# Fitting an antibody to the hydrophobic surface of Entamoeba calmodulin

This site on calmodulin from Entamoeba histolytica mixes methionines, leucines and other nonpolar residues with charged glutamates. An antibody Fv must cover the oily surface while accommodating its acidic neighbors. All structures here are modeled, so every effect on binding is a prediction rather than a measurement.

Target: MTEEELRQVFDIFAFEGTDYITTVSLKRVMTTLGEKLTNEEINAMIKEADTDKDGKISFEEFKRVVTSE

Starting design: VH: QVQLQQSGTELMRPGASVKISCKAFGYDITSNHMNWMKQRPGQGLDWIGYIIAAFDYDTNNRKFKGKATLTVDRSSSTAYMELSSLTSEDSAVYYCARLGLFKSDRGYWGQGTLVTVSA VL: DIVLTQSPTYLAVSLGQRATISCRASESIKLLFFRPLHWYQQKPGQPPKLLIYRVSNLASGIPARFSGSGSRTDFTLTINPVETDDVATYYCQQMDVLKITFGSGTKLEIK

Folding the sequences together gives this model.
Amino acid sequence: MTEEELRQVFDIFAFEGTDYITTVSLKRVMTTLGEKLTNEEINAMIKEADTDKDGKISFEEFKRVVTSE
Amino acid sequence: QVQLQQSGTELMRPGASVKISCKAFGYDITSNHMNWMKQRPGQGLDWIGYIIAAFDYDTNNRKFKGKATLTVDRSSSTAYMELSSLTSEDSAVYYCARLGLFKSDRGYWGQGTLVTVSA
Amino acid sequence: DIVLTQSPTYLAVSLGQRATISCRASESIKLLFFRPLHWYQQKPGQPPKLLIYRVSNLASGIPARFSGSGSRTDFTLTINPVETDDVATYYCQQMDVLKITFGSGTKLEIK
């Protein structure tokens, strides 16, 4: 997976006009992809990736999550 | 009721192009991704790509880059896949599908479109 | 890109016995924060039918004799007991960073 490809995917999930994935933007994208997630489920996804505890996911945090393990 | 209805069988000559349709019933085509798969007789499923109309985003398997073009016509609730420069290797059944990701417990598949390319 | 390798390619099982189908991913399966590894059944002339979603969740209308397990790279579909209606080809399927891969397939037969 190239960094350019990761950037393209990240930009789909990012909140409009920011460089962050938020609970709002993640819920919007997952709903558009046909998933019916509760607010608790969305918050849990953000919390797992949010290493700096700011309640949102930077590109670097996103890259770490999808390239690790 | 959610349903995907594909266009009928295509009998084609090498070098031609074909455009396959997939009409969505029972929900908004722009609110979901639309996948396309190829299956040659007696063989497995090859993912061609998908399109997410709401985000103006599409991607495909590297193997099909330059071969398949994906579009959506929102007004008719129809997704399209165009296959170019047809060869006998393109003879297969092609499916459109809405695939489950997280909590969706059901994928919705079209009935398949047979494309036969013969000299 | 992730490759999904299924084993065995062909599986013959007696009626009433257990069938075990393996799916191995070339890399850990992850989409953001979950593992979208799914199992499908396909009979000749039909589109695939979803059996199991997200590793272990039984799809609506699928009998409880189907189950899924696994983690990271190693996943298993179990059919117990096997019935005549289970003669089909089985595929695992994943999404990695919005790219989709199907497994190589396992054809189940009754011996």
């Amino acid at each position: 997976m190239t960094e350019e490809e990761l950037r393209q995917v990240f930009d789909i999930f990012a909140f409009e006009g920011t460089d962050y994935i938020t609970t709002v933007s993640l819920k919007r994208v997952m709903t558009t992809l046909g998933e019916k997630l509760t607010n608790e489920e969305i918050n849990a996804m953000i919390k797992e990736a949010d290493t700096d505890k700011d309640g949102k996911i930077s590109f670097e945090e996103f890259k770490r999550v999808v390239t690790s393990e | 009721q959610v349903q995907l209805q594909q266009s009928g069988t295509e009998l084609m000559r090498p070098g031609a192009s074909v455009k396959i349709s997939c009409k969505a019933f029972g929900y908004d085509i722009t609110s979901n991704h639309m996948n396309w798969m190829k299956q040659r007789p007696g063989q497995g499923l090859d993912w061609i790509g998908y399109i997410i109309a709401a985000f103006d985003y599409d991607t495909n398997n590297r193997k099909f880059k330059g071969k398949a073009t994906l579009t959506v016509d929102r007004s008719s609730s129809t997704a399209y896949m165009e296959l170019s420069s047809l060869t006998s290797e393109d003879s297969a059944v092609y499916y459109c599908a809405r695939l489950g990701l997280f909590k969706s417990d059901r994928g919705y598949w079209g009935q398949g479109t047979l494309v036969t390319v013969s000299a | 890109d992730i490759v999904l390798t299924q084993s065995p390619t062909y599986l013959a099982v007696s009626l009433g016995q257990r069938a075990t189908i393996s799916c191995r991913a070339s890399e850990s399966i992850k989409l953001l924060f979950f593992r979208p590894l799914h199992w499908y059944q396909q009979k000749p002339g039909q589109p695939p039918k979803l059996l199991i979603y997200r590793v272990s969740n039984l799809a609506s209308g699928i009998p409880a004799r189907f189950s899924g397990s696994g983690s990271r790279t190693d996943f298993t579909l179990t059919i117990n007991p096997v019935e005549t209606d289970d003669v089909a080809t089985y595929y695992c399927q994943q999404m990695d960073v919005l790219k989709i891969t199907f497994g190589s397939g396992t054809k189940l037969e009754i011996k």

Numbering is sequential along each chain. Antibody residues are labeled heavy-chain or light-chain; all others belong to the target.

## Heavy-chain phenylalanine 55 to tyrosine, light-chain lysine 30 to alanine

Heavy-chain Phe55 rests against Ile12, Val29 and Thr32, while light-chain Lys30 grazes Val65, Ser68 and Glu69. Predicted binding is unchanged, and the starting design stays. Tyrosine keeps the same partners and alanine has no persistent contact, suggesting that neither the hydroxyl nor the charge matters much.

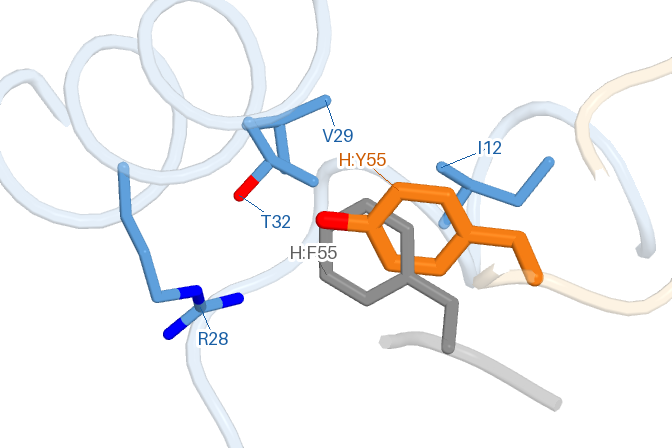
Heavy-chain phenylalanine 55 (old, gray) to tyrosine (new, orange), with target Ile12, Arg28, Val29 and Thr32 in blue. Each close-up shows one of several predicted models, with close polar atoms joined by dashes; only those that persist from model to model count as bonds in the text.

## Heavy-chain phenylalanine 102 to leucine, light-chain phenylalanine 34 to leucine

Heavy-chain Phe102 contacts Glu35, Leu37 and Met45; light-chain Phe34 contacts Met30 and Met45. The variant ranks about level and is set aside. The heavy-chain leucine loses Met45 but keeps its backbone hydrogen bond to Glu35, and the light-chain leucine retains both methionines. Aliphatic side chains apparently suffice here.

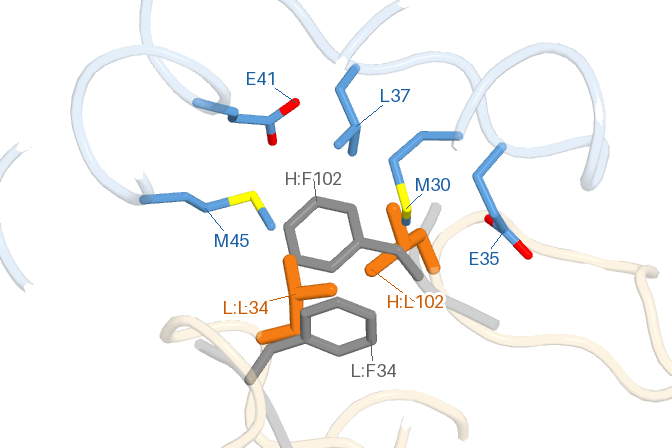
Heavy-chain phenylalanine 102 and light-chain phenylalanine 34 to leucine, with Met30, Glu35, Leu37, Glu41 and Met45.

## Light-chain phenylalanine 33 to tyrosine

This CDR-L1 ring lies against Met45, Ala49, Ile57 and Val65. Predicted binding is improved, making this the best design so far. Tyrosine shifts to Ala44, Met45 and Glu48, with a backbone hydrogen bond to Glu48, while light-chain Phe34 reaches Val65. The hydroxyl probably suits this more polar edge better than the nonpolar interior.

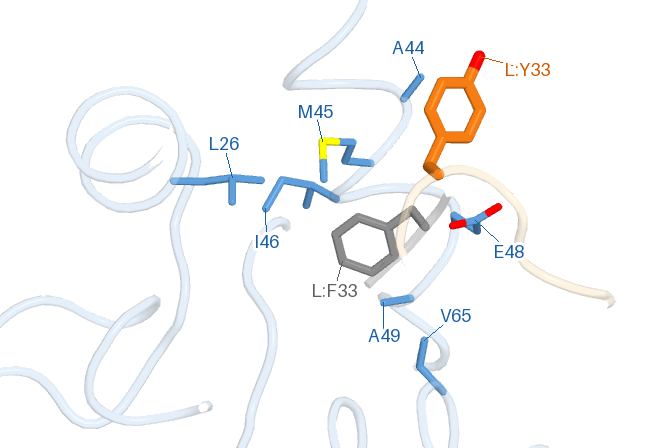
Light-chain phenylalanine 33 to tyrosine, with Leu26, Ala44, Met45, Glu48, Ala49 and Val65.

## Heavy-chain serine 31 to histidine, light-chain phenylalanine 34 to tryptophan

Heavy-chain Ser31 skims Thr32, Leu33 and Gly34; light-chain Phe34 now touches Met45 and Val65. The pair ranks better and is carried forward. Histidine settles against Thr32. Tryptophan extends to Leu26, Ala49 and Ile57, hydrogen-bonds to the Met45 backbone and uses its own backbone to bond with Glu48. Fuller occupation of the pocket is a plausible cause, though neither substitution is tested alone.

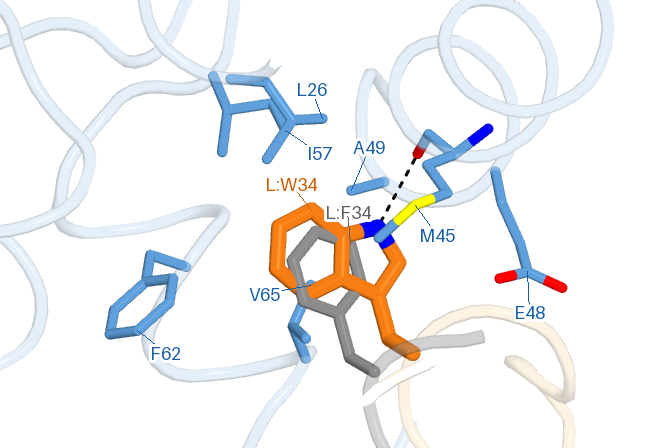
Light-chain phenylalanine 34 to tryptophan, with Leu26, Met45, Glu48, Ala49, Ile57, Phe62 and Val65.

## Heavy-chain arginine 98 to histidine, light-chain leucine 98 to valine

Heavy-chain Arg98 only brushes Gly34, whereas light-chain Leu98 contacts Met1, Val9 and Val66. There is no clear predicted gain or loss, and neither is kept. Histidine grazes Leu33 and valine retains just Met1, so the leucine's longer reach seems dispensable.

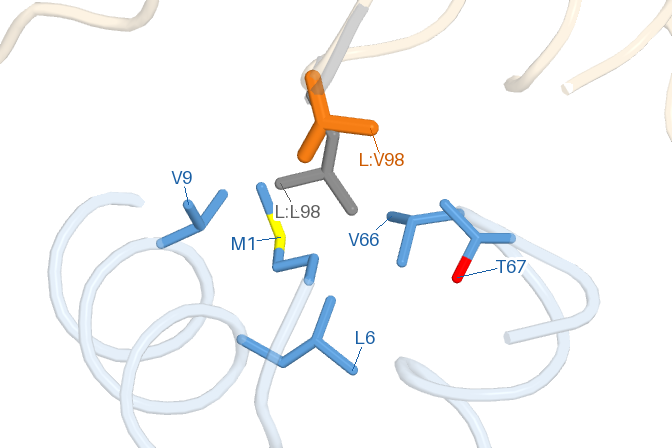
Light-chain leucine 98 to valine, with Met1, Leu6, Val9, Val66 and Thr67.

## Heavy-chain leucine 101 to phenylalanine, light-chain serine 28 to asparagine

Heavy-chain Leu101 bonds to Glu35 through its backbone, and light-chain Ser28 skims Ser68. The variant ranks alongside the best design so far, which stands. Phenylalanine adds contact with Leu33, while asparagine finds no stable partner. The hydrogen bond survives, as expected of one that needs no particular side chain.

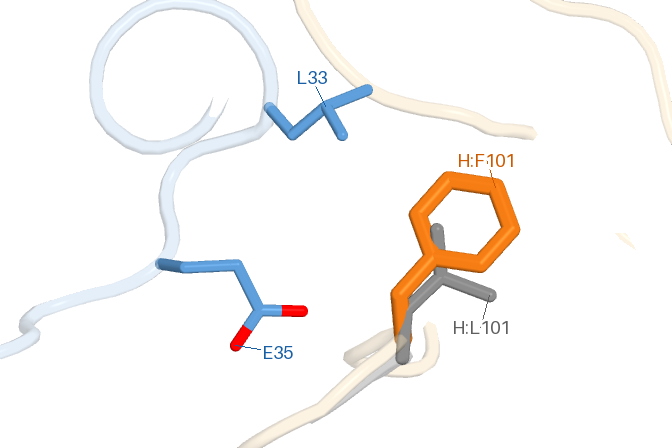
Heavy-chain leucine 101 to phenylalanine, with Leu33 and Glu35.

## Heavy-chain histidine 31 to asparagine, light-chain leucine 32 to glycine and lysine 99 to arginine

Heavy-chain His31 leans on Thr32, light-chain Leu32 makes a backbone hydrogen bond to Glu48, and light-chain Lys99 has no lasting contact. Predicted binding holds steady, and the substitutions are dropped. Asparagine and glycine barely reach the target, but arginine meets Met1 and light-chain Trp34 adds Phe62. Gains and losses may cancel.

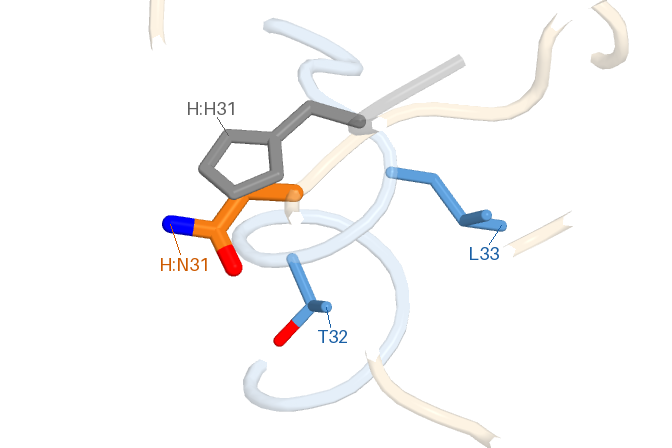
Heavy-chain histidine 31 to asparagine, with Thr32 and Leu33.

## Heavy-chain phenylalanine 102 to arginine, light-chain tyrosine 33 to valine

Heavy-chain Phe102 sits among Phe13, Met30, Glu35 and Met45; light-chain Tyr33 covers Ala44, Met45 and Glu48. This is a far poorer predicted binder and is discarded. No reliable pose emerges, so its contacts are unknown. Placing a charge among nonpolar residues, removing the tyrosine ring, or both could be responsible.

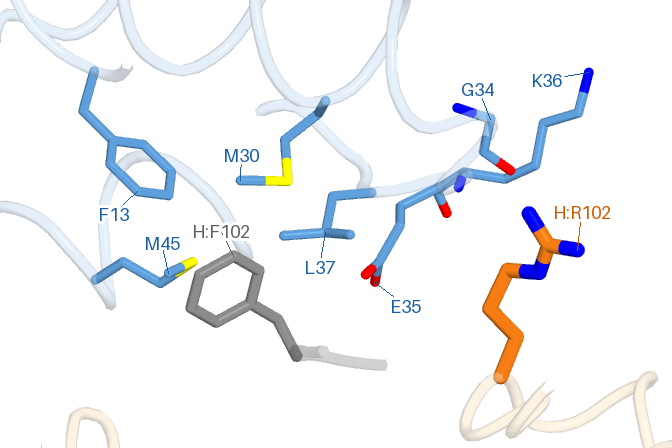
Heavy-chain phenylalanine 102 to arginine, overlaid on the earlier design's pose, with Phe13, Met30, Glu35, Leu37 and Met45.

## Light-chain serine 28 to asparagine and tyrosine 33 to glycine

Light-chain Ser28 lies at the fringe by Ser68, and light-chain Tyr33 spans Ala44, Met45 and Glu48. Predicted binding is reduced, so neither substitution is retained. Asparagine grazes Glu69, glycine scarcely touches Glu48, and neighboring loop contacts rearrange. The missing ring is the likelier cause, since the same asparagine appeared earlier in a neutral variant.

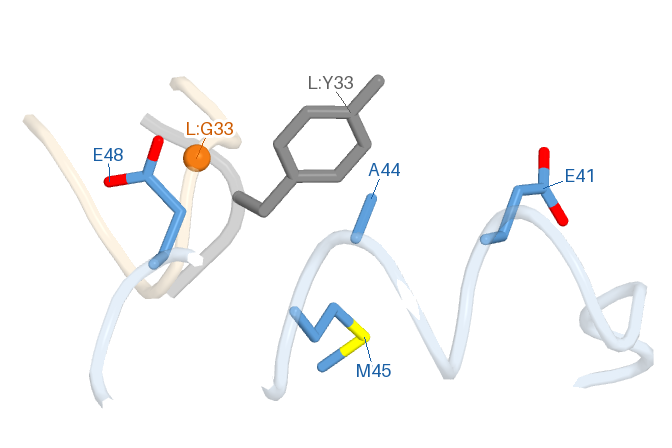
Light-chain tyrosine 33 to glycine, with Glu41, Ala44, Met45 and Glu48.

## Heavy-chain asparagine 32 to tryptophan, light-chain serine 28 to asparagine

Heavy-chain Asn32 hydrogen-bonds to the Leu33 backbone, while light-chain Ser28 brushes Ser68. The ranking hardly moves, and the best design so far remains. Tryptophan trades the bond for packing against Leu33 and Gly34, perhaps an even exchange; the light-chain asparagine stays peripheral.

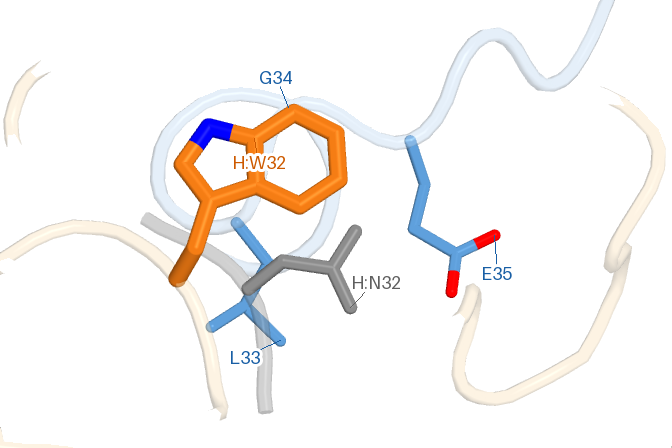
Heavy-chain asparagine 32 to tryptophan, with Leu33, Gly34 and Glu35.

## Heavy-chain leucine 101 to asparagine, light-chain tryptophan 34 to lysine

Heavy-chain Leu101 holds Glu35 through its backbone, and light-chain Trp34 fills the space among Leu26, Met45, Ala49, Ile57 and Val65. The predicted loss is large, and the variant is rejected. It cannot be placed with confidence. Lysine would bring a charge into a hydrophobic pocket, though the polar asparagine may also contribute.

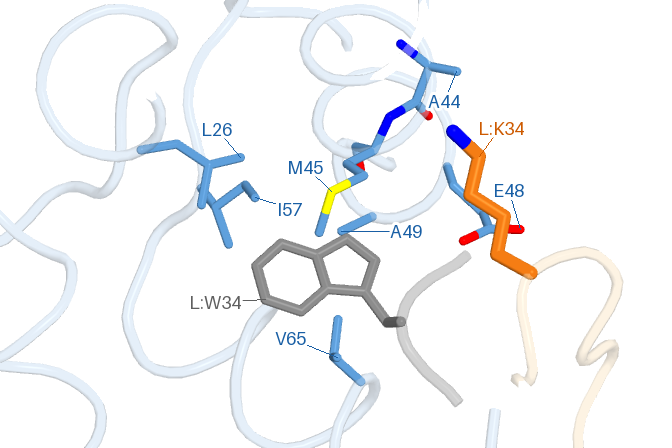
Light-chain tryptophan 34 to lysine, overlaid on the earlier design's pose, with Leu26, Met45, Glu48, Ala49, Ile57 and Val65.

## Light-chain leucine 32 to glutamate and aspartate 96 to asparagine

Light-chain Leu32 bonds to Glu48 through its backbone; light-chain Asp96 grazes Val66. The result is a better predicted binder, and both are adopted. Glutamate preserves the bond, asparagine skims Val65 and Val66, and light-chain Trp34 gains Phe62. These small differences do not clearly explain the improvement.

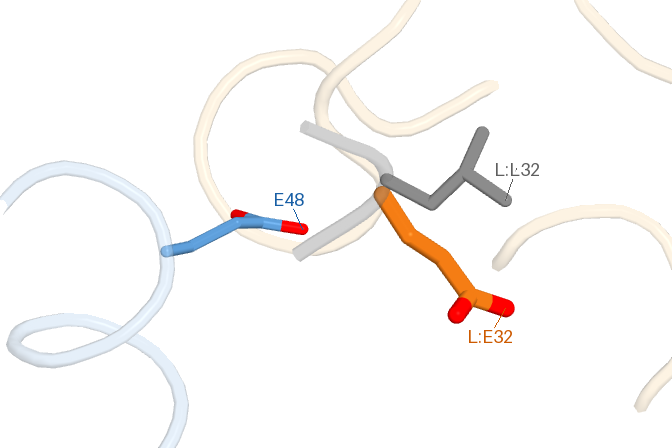
Light-chain leucine 32 to glutamate, with Glu48.

## Heavy-chain asparagine 32 to serine and lysine 103 to glutamine, light-chain leucine 31 to arginine

Heavy-chain Asn32 now only skims Thr32 through Gly34. Heavy-chain Lys103 contacts Leu37, hydrogen-bonds with Glu35 and Lys36, and forms a salt bridge with Glu41. Light-chain Leu31 lies against Glu48 and Val65. Together the substitutions rank better and are kept.

Serine remains marginal. Glutamine keeps Leu37 and hydrogen-bonds to Glu41, whose salt bridge passes to light-chain Arg54. Arginine preserves the leucine's contacts and bonds to the Glu69 backbone. Its charge may suit these acidic surroundings, but individual contributions are unresolved.

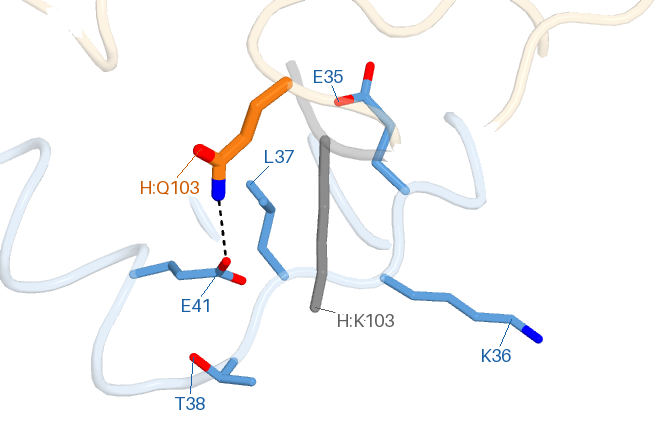
Heavy-chain lysine 103 to glutamine, with Glu35, Lys36, Leu37, Thr38 and Glu41.

## Heavy-chain histidine 33 to valine and phenylalanine 102 to valine

Heavy-chain His33 hardly touches Leu33, while heavy-chain Phe102 contacts Phe13, Met30 and Met45. A predicted gain follows, giving a new best design so far. Heavy-chain Val33 packs against Leu33; heavy-chain Val102 retains Met45 and restores the backbone bond to Glu35. Compact nonpolar side chains may seat the loops better, though either substitution could account for the gain.

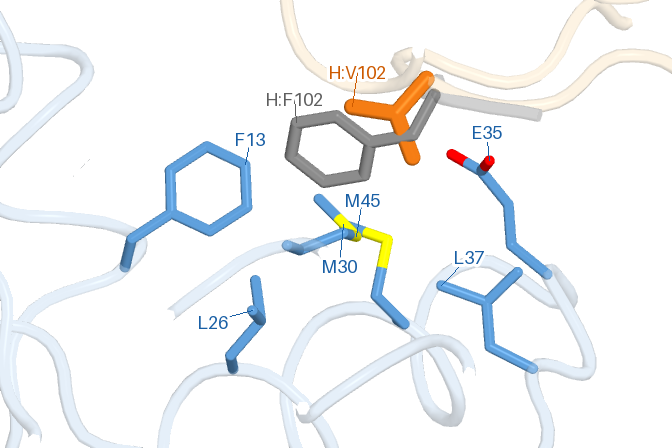
Heavy-chain phenylalanine 102 to valine, with Phe13, Leu26, Met30, Glu35, Leu37 and Met45.

## Heavy-chain arginine 106 to lysine

This CDR-H3 arginine has no persistent target contact. Predicted binding is unchanged, and arginine stays. Lysine likewise finds no partner, which probably explains the indifference.

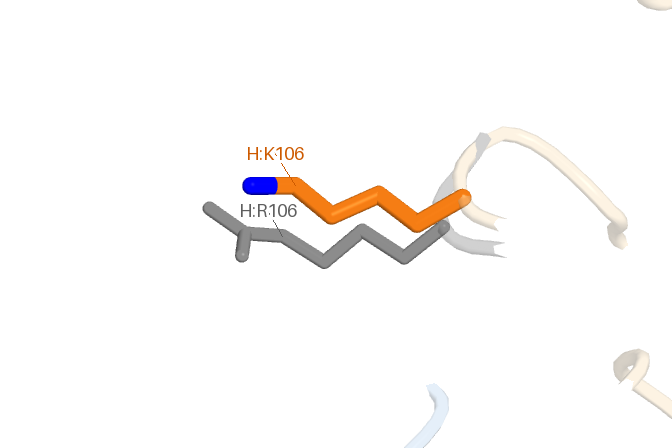
Heavy-chain arginine 106 to lysine, with no target residue near enough to draw.

## The resulting design

The overall best is the variant that introduced heavy-chain Val33 and Val102. It also carries heavy-chain His31, Ser32 and Gln103, and light-chain Arg31, Glu32, Tyr33, Trp34 and Asn96. It ranks far better than the start, with a confidently predicted interface.

Final design: VH: QVQLQQSGTELMRPGASVKISCKAFGYDITHSVMNWMKQRPGQGLDWIGYIIAAFDYDTNNRKFKGKATLTVDRSSSTAYMELSSLTSEDSAVYYCARLGLVQSDRGYWGQGTLVTVSA VL: DIVLTQSPTYLAVSLGQRATISCRASESIKREYWRPLHWYQQKPGQPPKLLIYRVSNLASGIPARFSGSGSRTDFTLTINPVETDDVATYYCQQMNVLKITFGSGTKLEIK

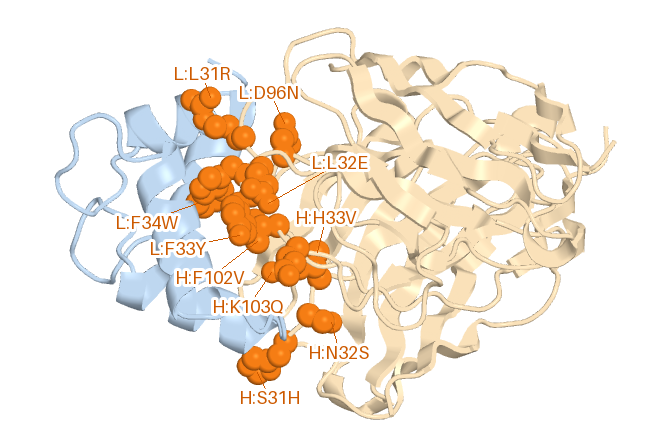
The final complex, with the target pale blue, the binder pale orange and side chains that differ from the start as orange spheres.

## What this target wants

The predictions favor a large hydrophobic side chain at light-chain 34, with tryptophan reaching Leu26, Met45, Ile57, Phe62 and Val65. Beside it, they favor tyrosine at light-chain 33, along the Ala44 to Glu48 edge. Backbone hydrogen bonds secure light-chain 32 to 34 to Glu48, and heavy-chain 101 to 103 to Glu35.

Heavy-chain 101 and 102 appear to need nonpolar side chains, but not aromatic ones. Heavy-chain Val33, Phe55 and Tyr57, with light-chain Val97 and Leu98, cover the remaining hydrophobic surface, including Val9, Ile12, Phe13 and Leu33. Positive charge fits at the rim, as with light-chain Arg31 near Glu48 and light-chain Arg54 at Glu41.

The predictions argue against charge at light-chain 34 or heavy-chain 102, a polar residue at heavy-chain 101, and a small one at light-chain 33, although each warning comes from paired substitutions.